Q: What surface does this minibinder cover on its target, a Rap1a immunity protein domain-containing protein from Hyphomicrobiales?

Target: MSIARGAPAAAEKRDWIFSGFELIEALEGRSGDEMSGEVGRIVSNARAIAYIAGVADAASGARWCGAGNVLPHELVDRVYTYLRTLASDRLKGSASSLVVEGLAEAFPCRAN

Starting binder: SMSSEEMLKELIDLYRELKKKGFSESEIRRKLVEKARELKEKSSEEEFLNVLVAVKKKGLDPDVIYAIMVVVVMVLDMKN

A: It covers a largely nonpolar helical face, including target V39, I42, A46, I49, A50 and A53, and a neighboring patch around L71, P72 and H73. The binder's third and fourth helices supply most of the contacts. All structures here are computed rather than measured, as is each verdict on whether binding rises, falls or holds. Each variant is compared with the parent, the best design so far.

Q: Is binding lower or higher after L52->Y in the binder?

A: Far lower, by prediction. Binder L52, on helix 3, rests against target A46, while the tyrosine variant has no reliable placement on the target. The ring may be too bulky for this spot.

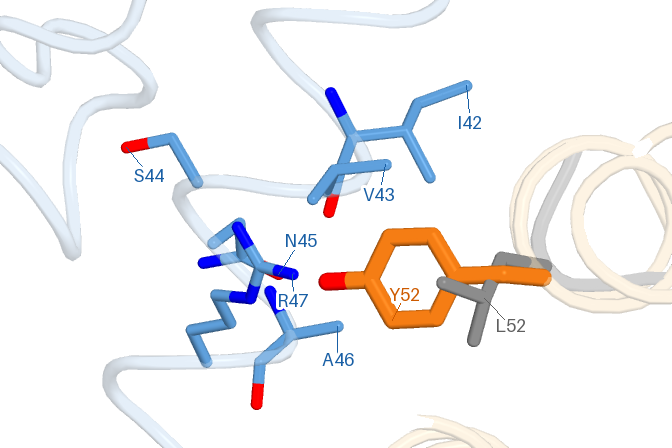
L52->Y laid onto the parent's pose, with the old side chain gray, the new one orange and target residues I42 through R47 blue. Dashes in these pictures mark polar contacts in a single prediction; the text follows the consensus of the predictions, so the two can differ.

Q: Would the V53->N variant outcompete the parent?

A: No, it is predicted to lose badly. Binder V53, also on helix 3, meets target V39, and with asparagine no dependable complex emerges. A polar amide probably makes a poor partner for that hydrocarbon side chain.

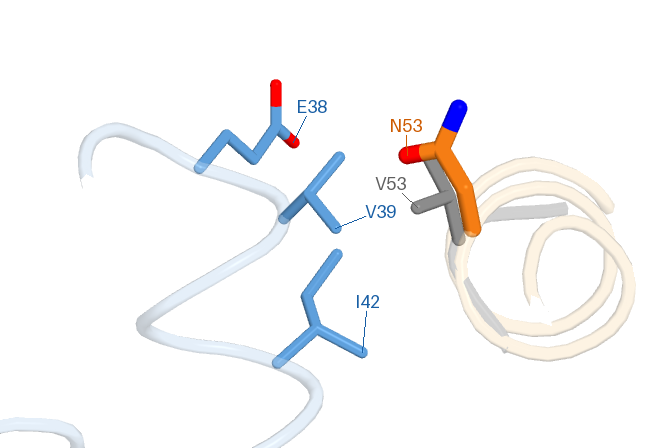
V53->N with target E38, V39 and I42.

Q: Should I expect L52->R to boost binding?

A: No, expect a steep decline. Replacing the leucine that touches target A46 again leaves the binding mode uncertain. Arginine and tyrosine are both larger and more polar than leucine, so either property could be responsible.

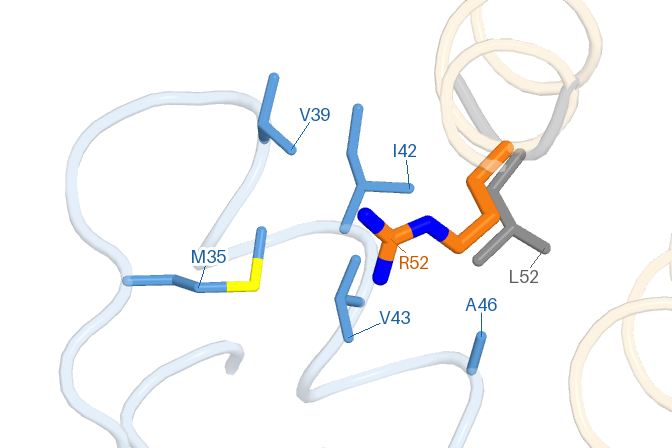
L52->R laid onto the parent's pose, with target M35, V39, I42, V43 and A46.

Q: Could V70->Y give the binder a tighter hold?

A: No, the modelled hold is looser. Binder V70, on helix 4, sits against target I49, A50 and A53. Tyrosine keeps the alanines but loses I49, suggesting that a long, flat ring fits this surface less well.

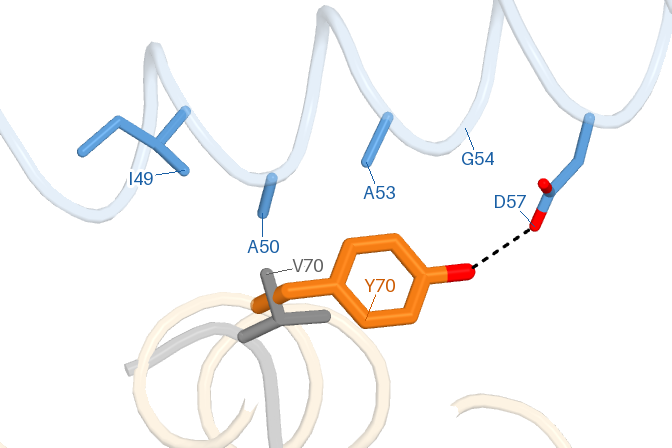
V70->Y with target I49, A50, A53, G54 and D57.

Q: Does V70->L retain less affinity than the parent?

A: Yes, it is predicted to retain less. Leucine touches the same target residues as valine. Elsewhere, binder L49 gains target V39 while binder V73 loses target A50, so leucine's different shape may shift how the helices sit.

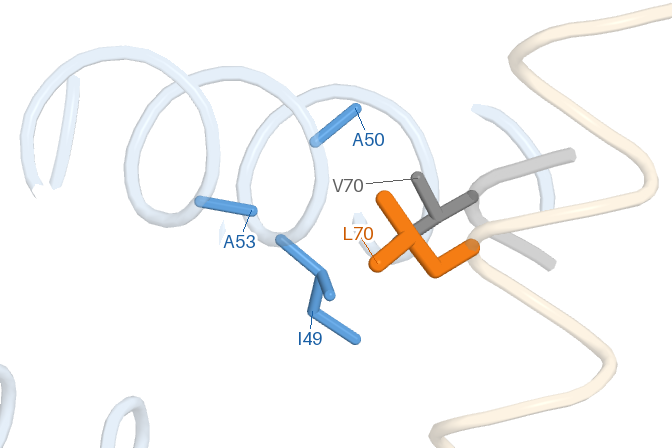
V70->L with target I49, A50 and A53.

Q: Is binding lower or higher after P62->K?

A: Higher, as computed, and this variant becomes the parent. Proline and lysine both contact target H73 from helix 4, and binder E25 now reaches target L71. That added contact may help, though the local contacts don't explain the gain.

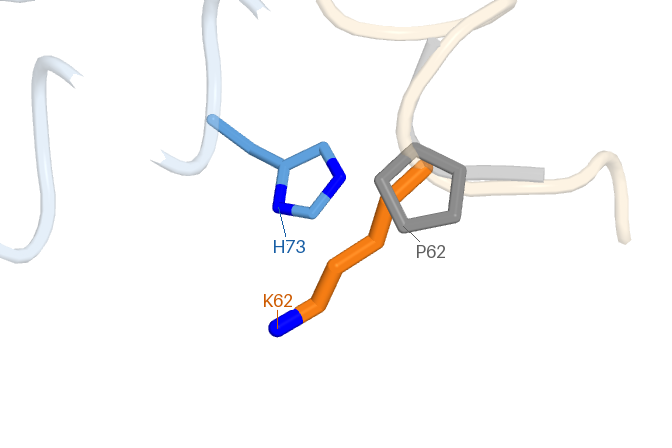
P62->K with target H73.

Q: Would Y66->R outcompete this parent?

A: No, it is expected to lose by a wide margin. Binder Y66, on helix 4, spans target I49, P72, H73 and V76, linking the helical face to the neighboring patch. With arginine the binder cannot be placed confidently, perhaps because a flexible, charged chain cannot replace the broad ring.

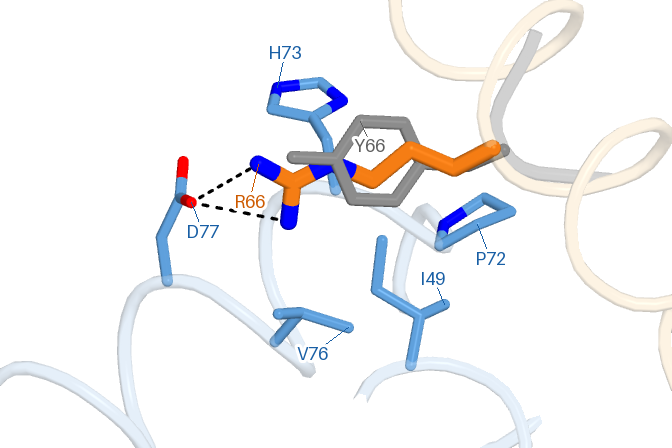
Y66->R with target I49, P72, H73, V76 and D77.

Q: Should I expect a boost from V53->K?

A: No, expect a decline. The parent's valine only grazes target V39 and I42, whereas lysine lies against V39. Binder L49 also gains V39, but binder L52 trades target A46 for I42, and binder E25 and V73 lose target L71 and A50, respectively. Accommodating this long, polar side chain seems to disturb the wider interface.

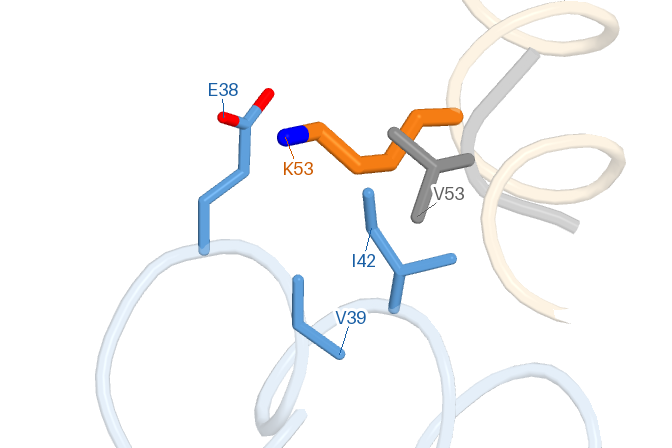
V53->K with target E38, V39 and I42.

Q: Could Y66->I tighten the hold?

A: No, a looser hold is predicted. Isoleucine keeps target P72 and H73 but misses I49 and V76. Although binder D63 picks up P72, binder E25, L52 and V70 lose target L71, A46 and A53, respectively. Being hydrophobic apparently is not enough without tyrosine's reach.

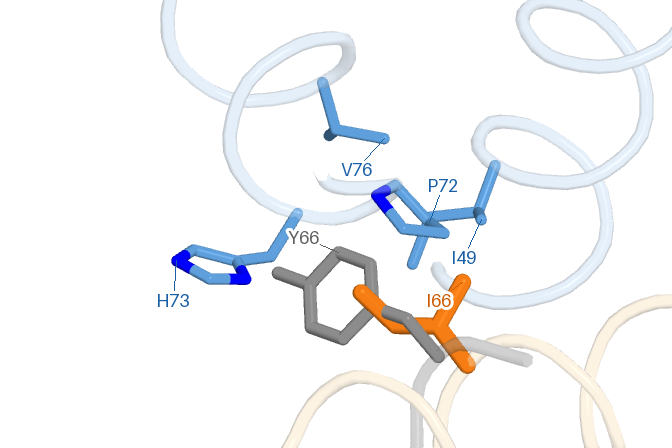
Y66->I with target I49, P72, H73 and V76.

Q: Does V70->I retain less affinity than the parent?

A: No, its predicted affinity is higher, and it becomes the parent, carrying K62 along. In the outgoing parent, valine touches target I49 and A53, and isoleucine adds A50 and P72. Unlike leucine or tyrosine, it keeps valine's branch next to the backbone, so its extra carbon plausibly fills space without upsetting the fit.

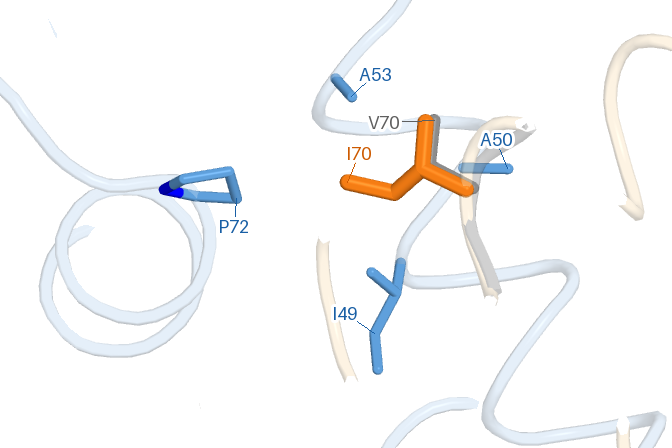
V70->I with target I49, A50, A53 and P72.

Q: Is binding lower or higher after M69->F?

A: Neither, as computed binding is essentially the same, and the parent stays. Binder M69, on helix 4, touches target A46, and phenylalanine extends to I42 and I49 as well. There seems to be room for a ring, but more contacts need not mean a better design.

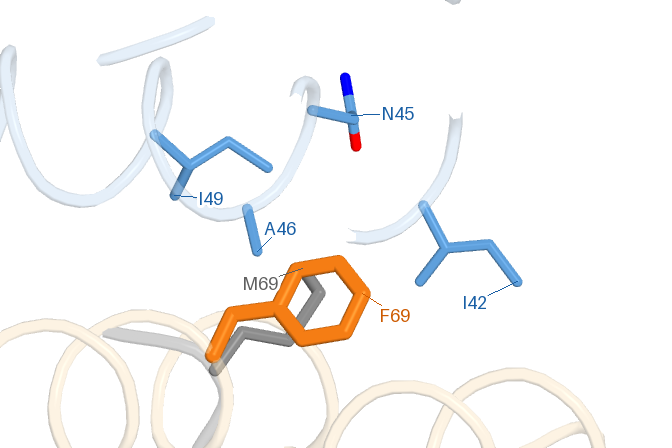
M69->F with target I42, N45, A46 and I49.

Q: Would the Y66->Q variant outcompete the parent?

A: No, it is predicted to fall far behind. Glutamine keeps target I49 and H73 but gives up the nonpolar P72 and V76. Together with the arginine and isoleucine results, this suggests that the site needs the breadth of the aromatic ring.

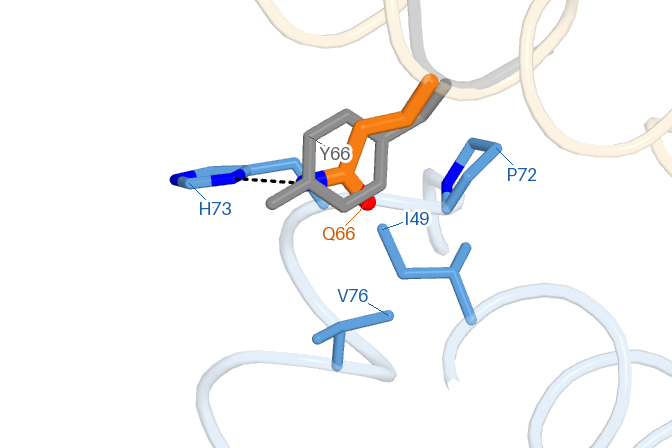
Y66->Q with target I49, P72, H73 and V76.

Q: Should I expect N50->M to boost binding?

A: No, expect no real change. Binder position 50 is on helix 3, but neither asparagine nor methionine makes lasting contact with the target, so the added nonpolar surface probably goes unused.

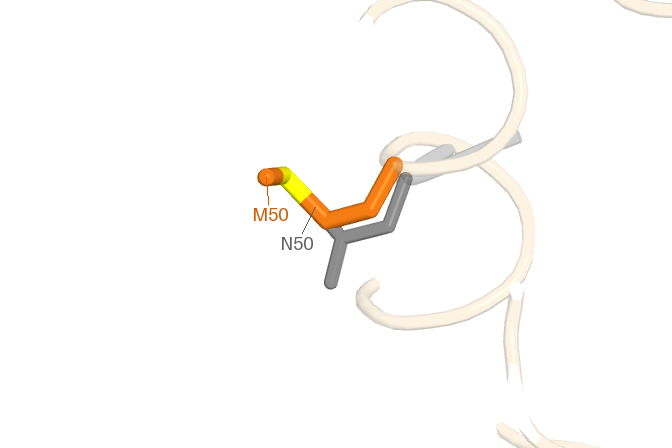
N50->M, with no target residue close enough to draw.

Q: Could M7->V give a tighter hold?

A: No, the modelled hold stays similar. Binder position 7 lies on helix 1, where neither methionine nor the smaller valine consistently engages the target.

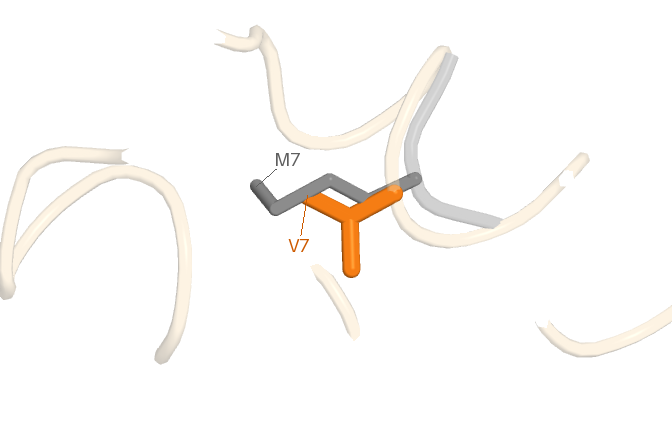
M7->V, with no target residue near enough to show.

Q: Does K19->M retain less affinity than the parent?

A: No, predicted affinity is about the same. Binder K19, on helix 1, just brushes target L71. Methionine has no stable contact, and binder E25 loses L71 too, which suggests that these contacts contribute little here.

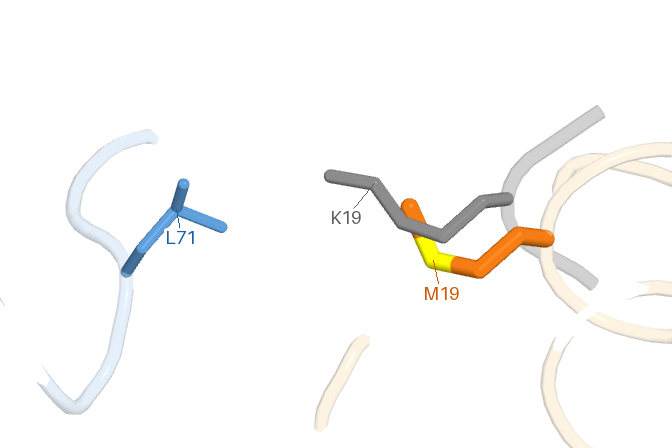
K19->M with target L71.

Q: Is binding lower or higher after I70->Y?

A: Far lower, by prediction. Tyrosine keeps target A50 and A53 but loses I49 and P72. Elsewhere, binder L52 gains target V43 and binder E25 loses target L71. The drop exceeds that of V70->Y, plausibly because isoleucine offers a better fit to lose.

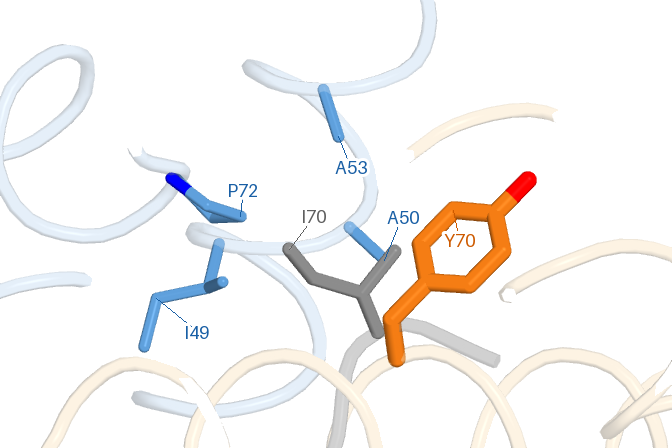
I70->Y with target I49, A50, A53 and P72.

Q: Would S24->L outcompete the parent?

A: Plausibly not, since they look evenly matched in the predictions. Binder S24, in a loop, skims target G68. Leucine settles against it, and binder E25 forms a backbone-to-backbone hydrogen bond with the same glycine. These additions bring no clear benefit, and the parent stays.

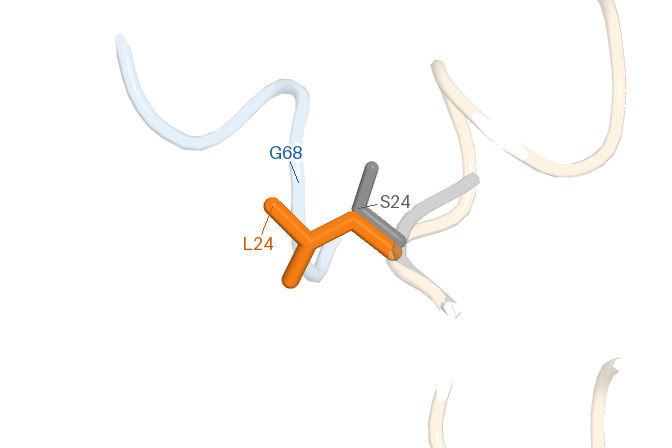
S24->L with target G68.

Q: Which design comes out best overall?

A: The one carrying P62->K + V70->I. It is predicted to bind far better than the start, with a confidently modelled interface.

Final binder: SMSSEEMLKELIDLYRELKKKGFSESEIRRKLVEKARELKEKSSEEEFLNVLVAVKKKGLDKDVIYAIMIVVVMVLDMKN

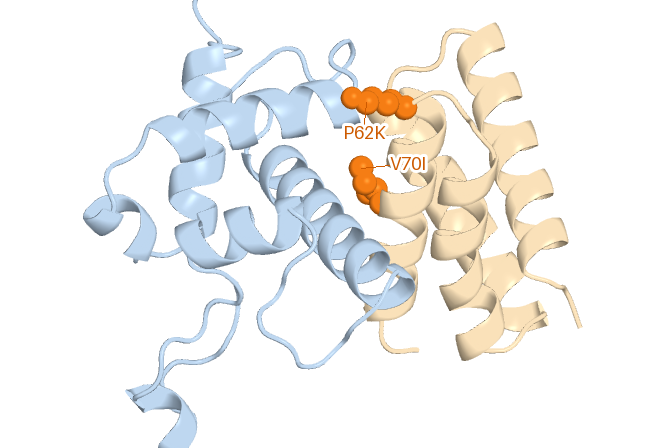
The final complex, with the target pale blue, the binder pale orange and the side chains from P62->K + V70->I as orange spheres.

Q: What does this target want from a binder?

A: The predictions favor a closely fitted nonpolar core on helix 4. Binder position 66 does best with tyrosine, spanning target I49, P72, H73 and V76, and position 70 with isoleucine, against target I49, A50, A53 and P72. Lysine is preferred to proline at binder position 62, beside target H73, while position 69 accepts methionine or phenylalanine.

On helix 3, they favor keeping the aliphatic L52 and V53 against target A46 and I42. Binder R29 forms a salt bridge with target D57, and binder V73 covers target A46, R47 and A50, though no variant tests either.

The predictions argue against larger or more polar residues at binder positions 52 and 53, giving up the ring at 66, and leucine or tyrosine at 70. The mutations tried outside the core, at 7, 19, 24 and 50, make little predicted difference, so side-chain shape within the core deserves attention first.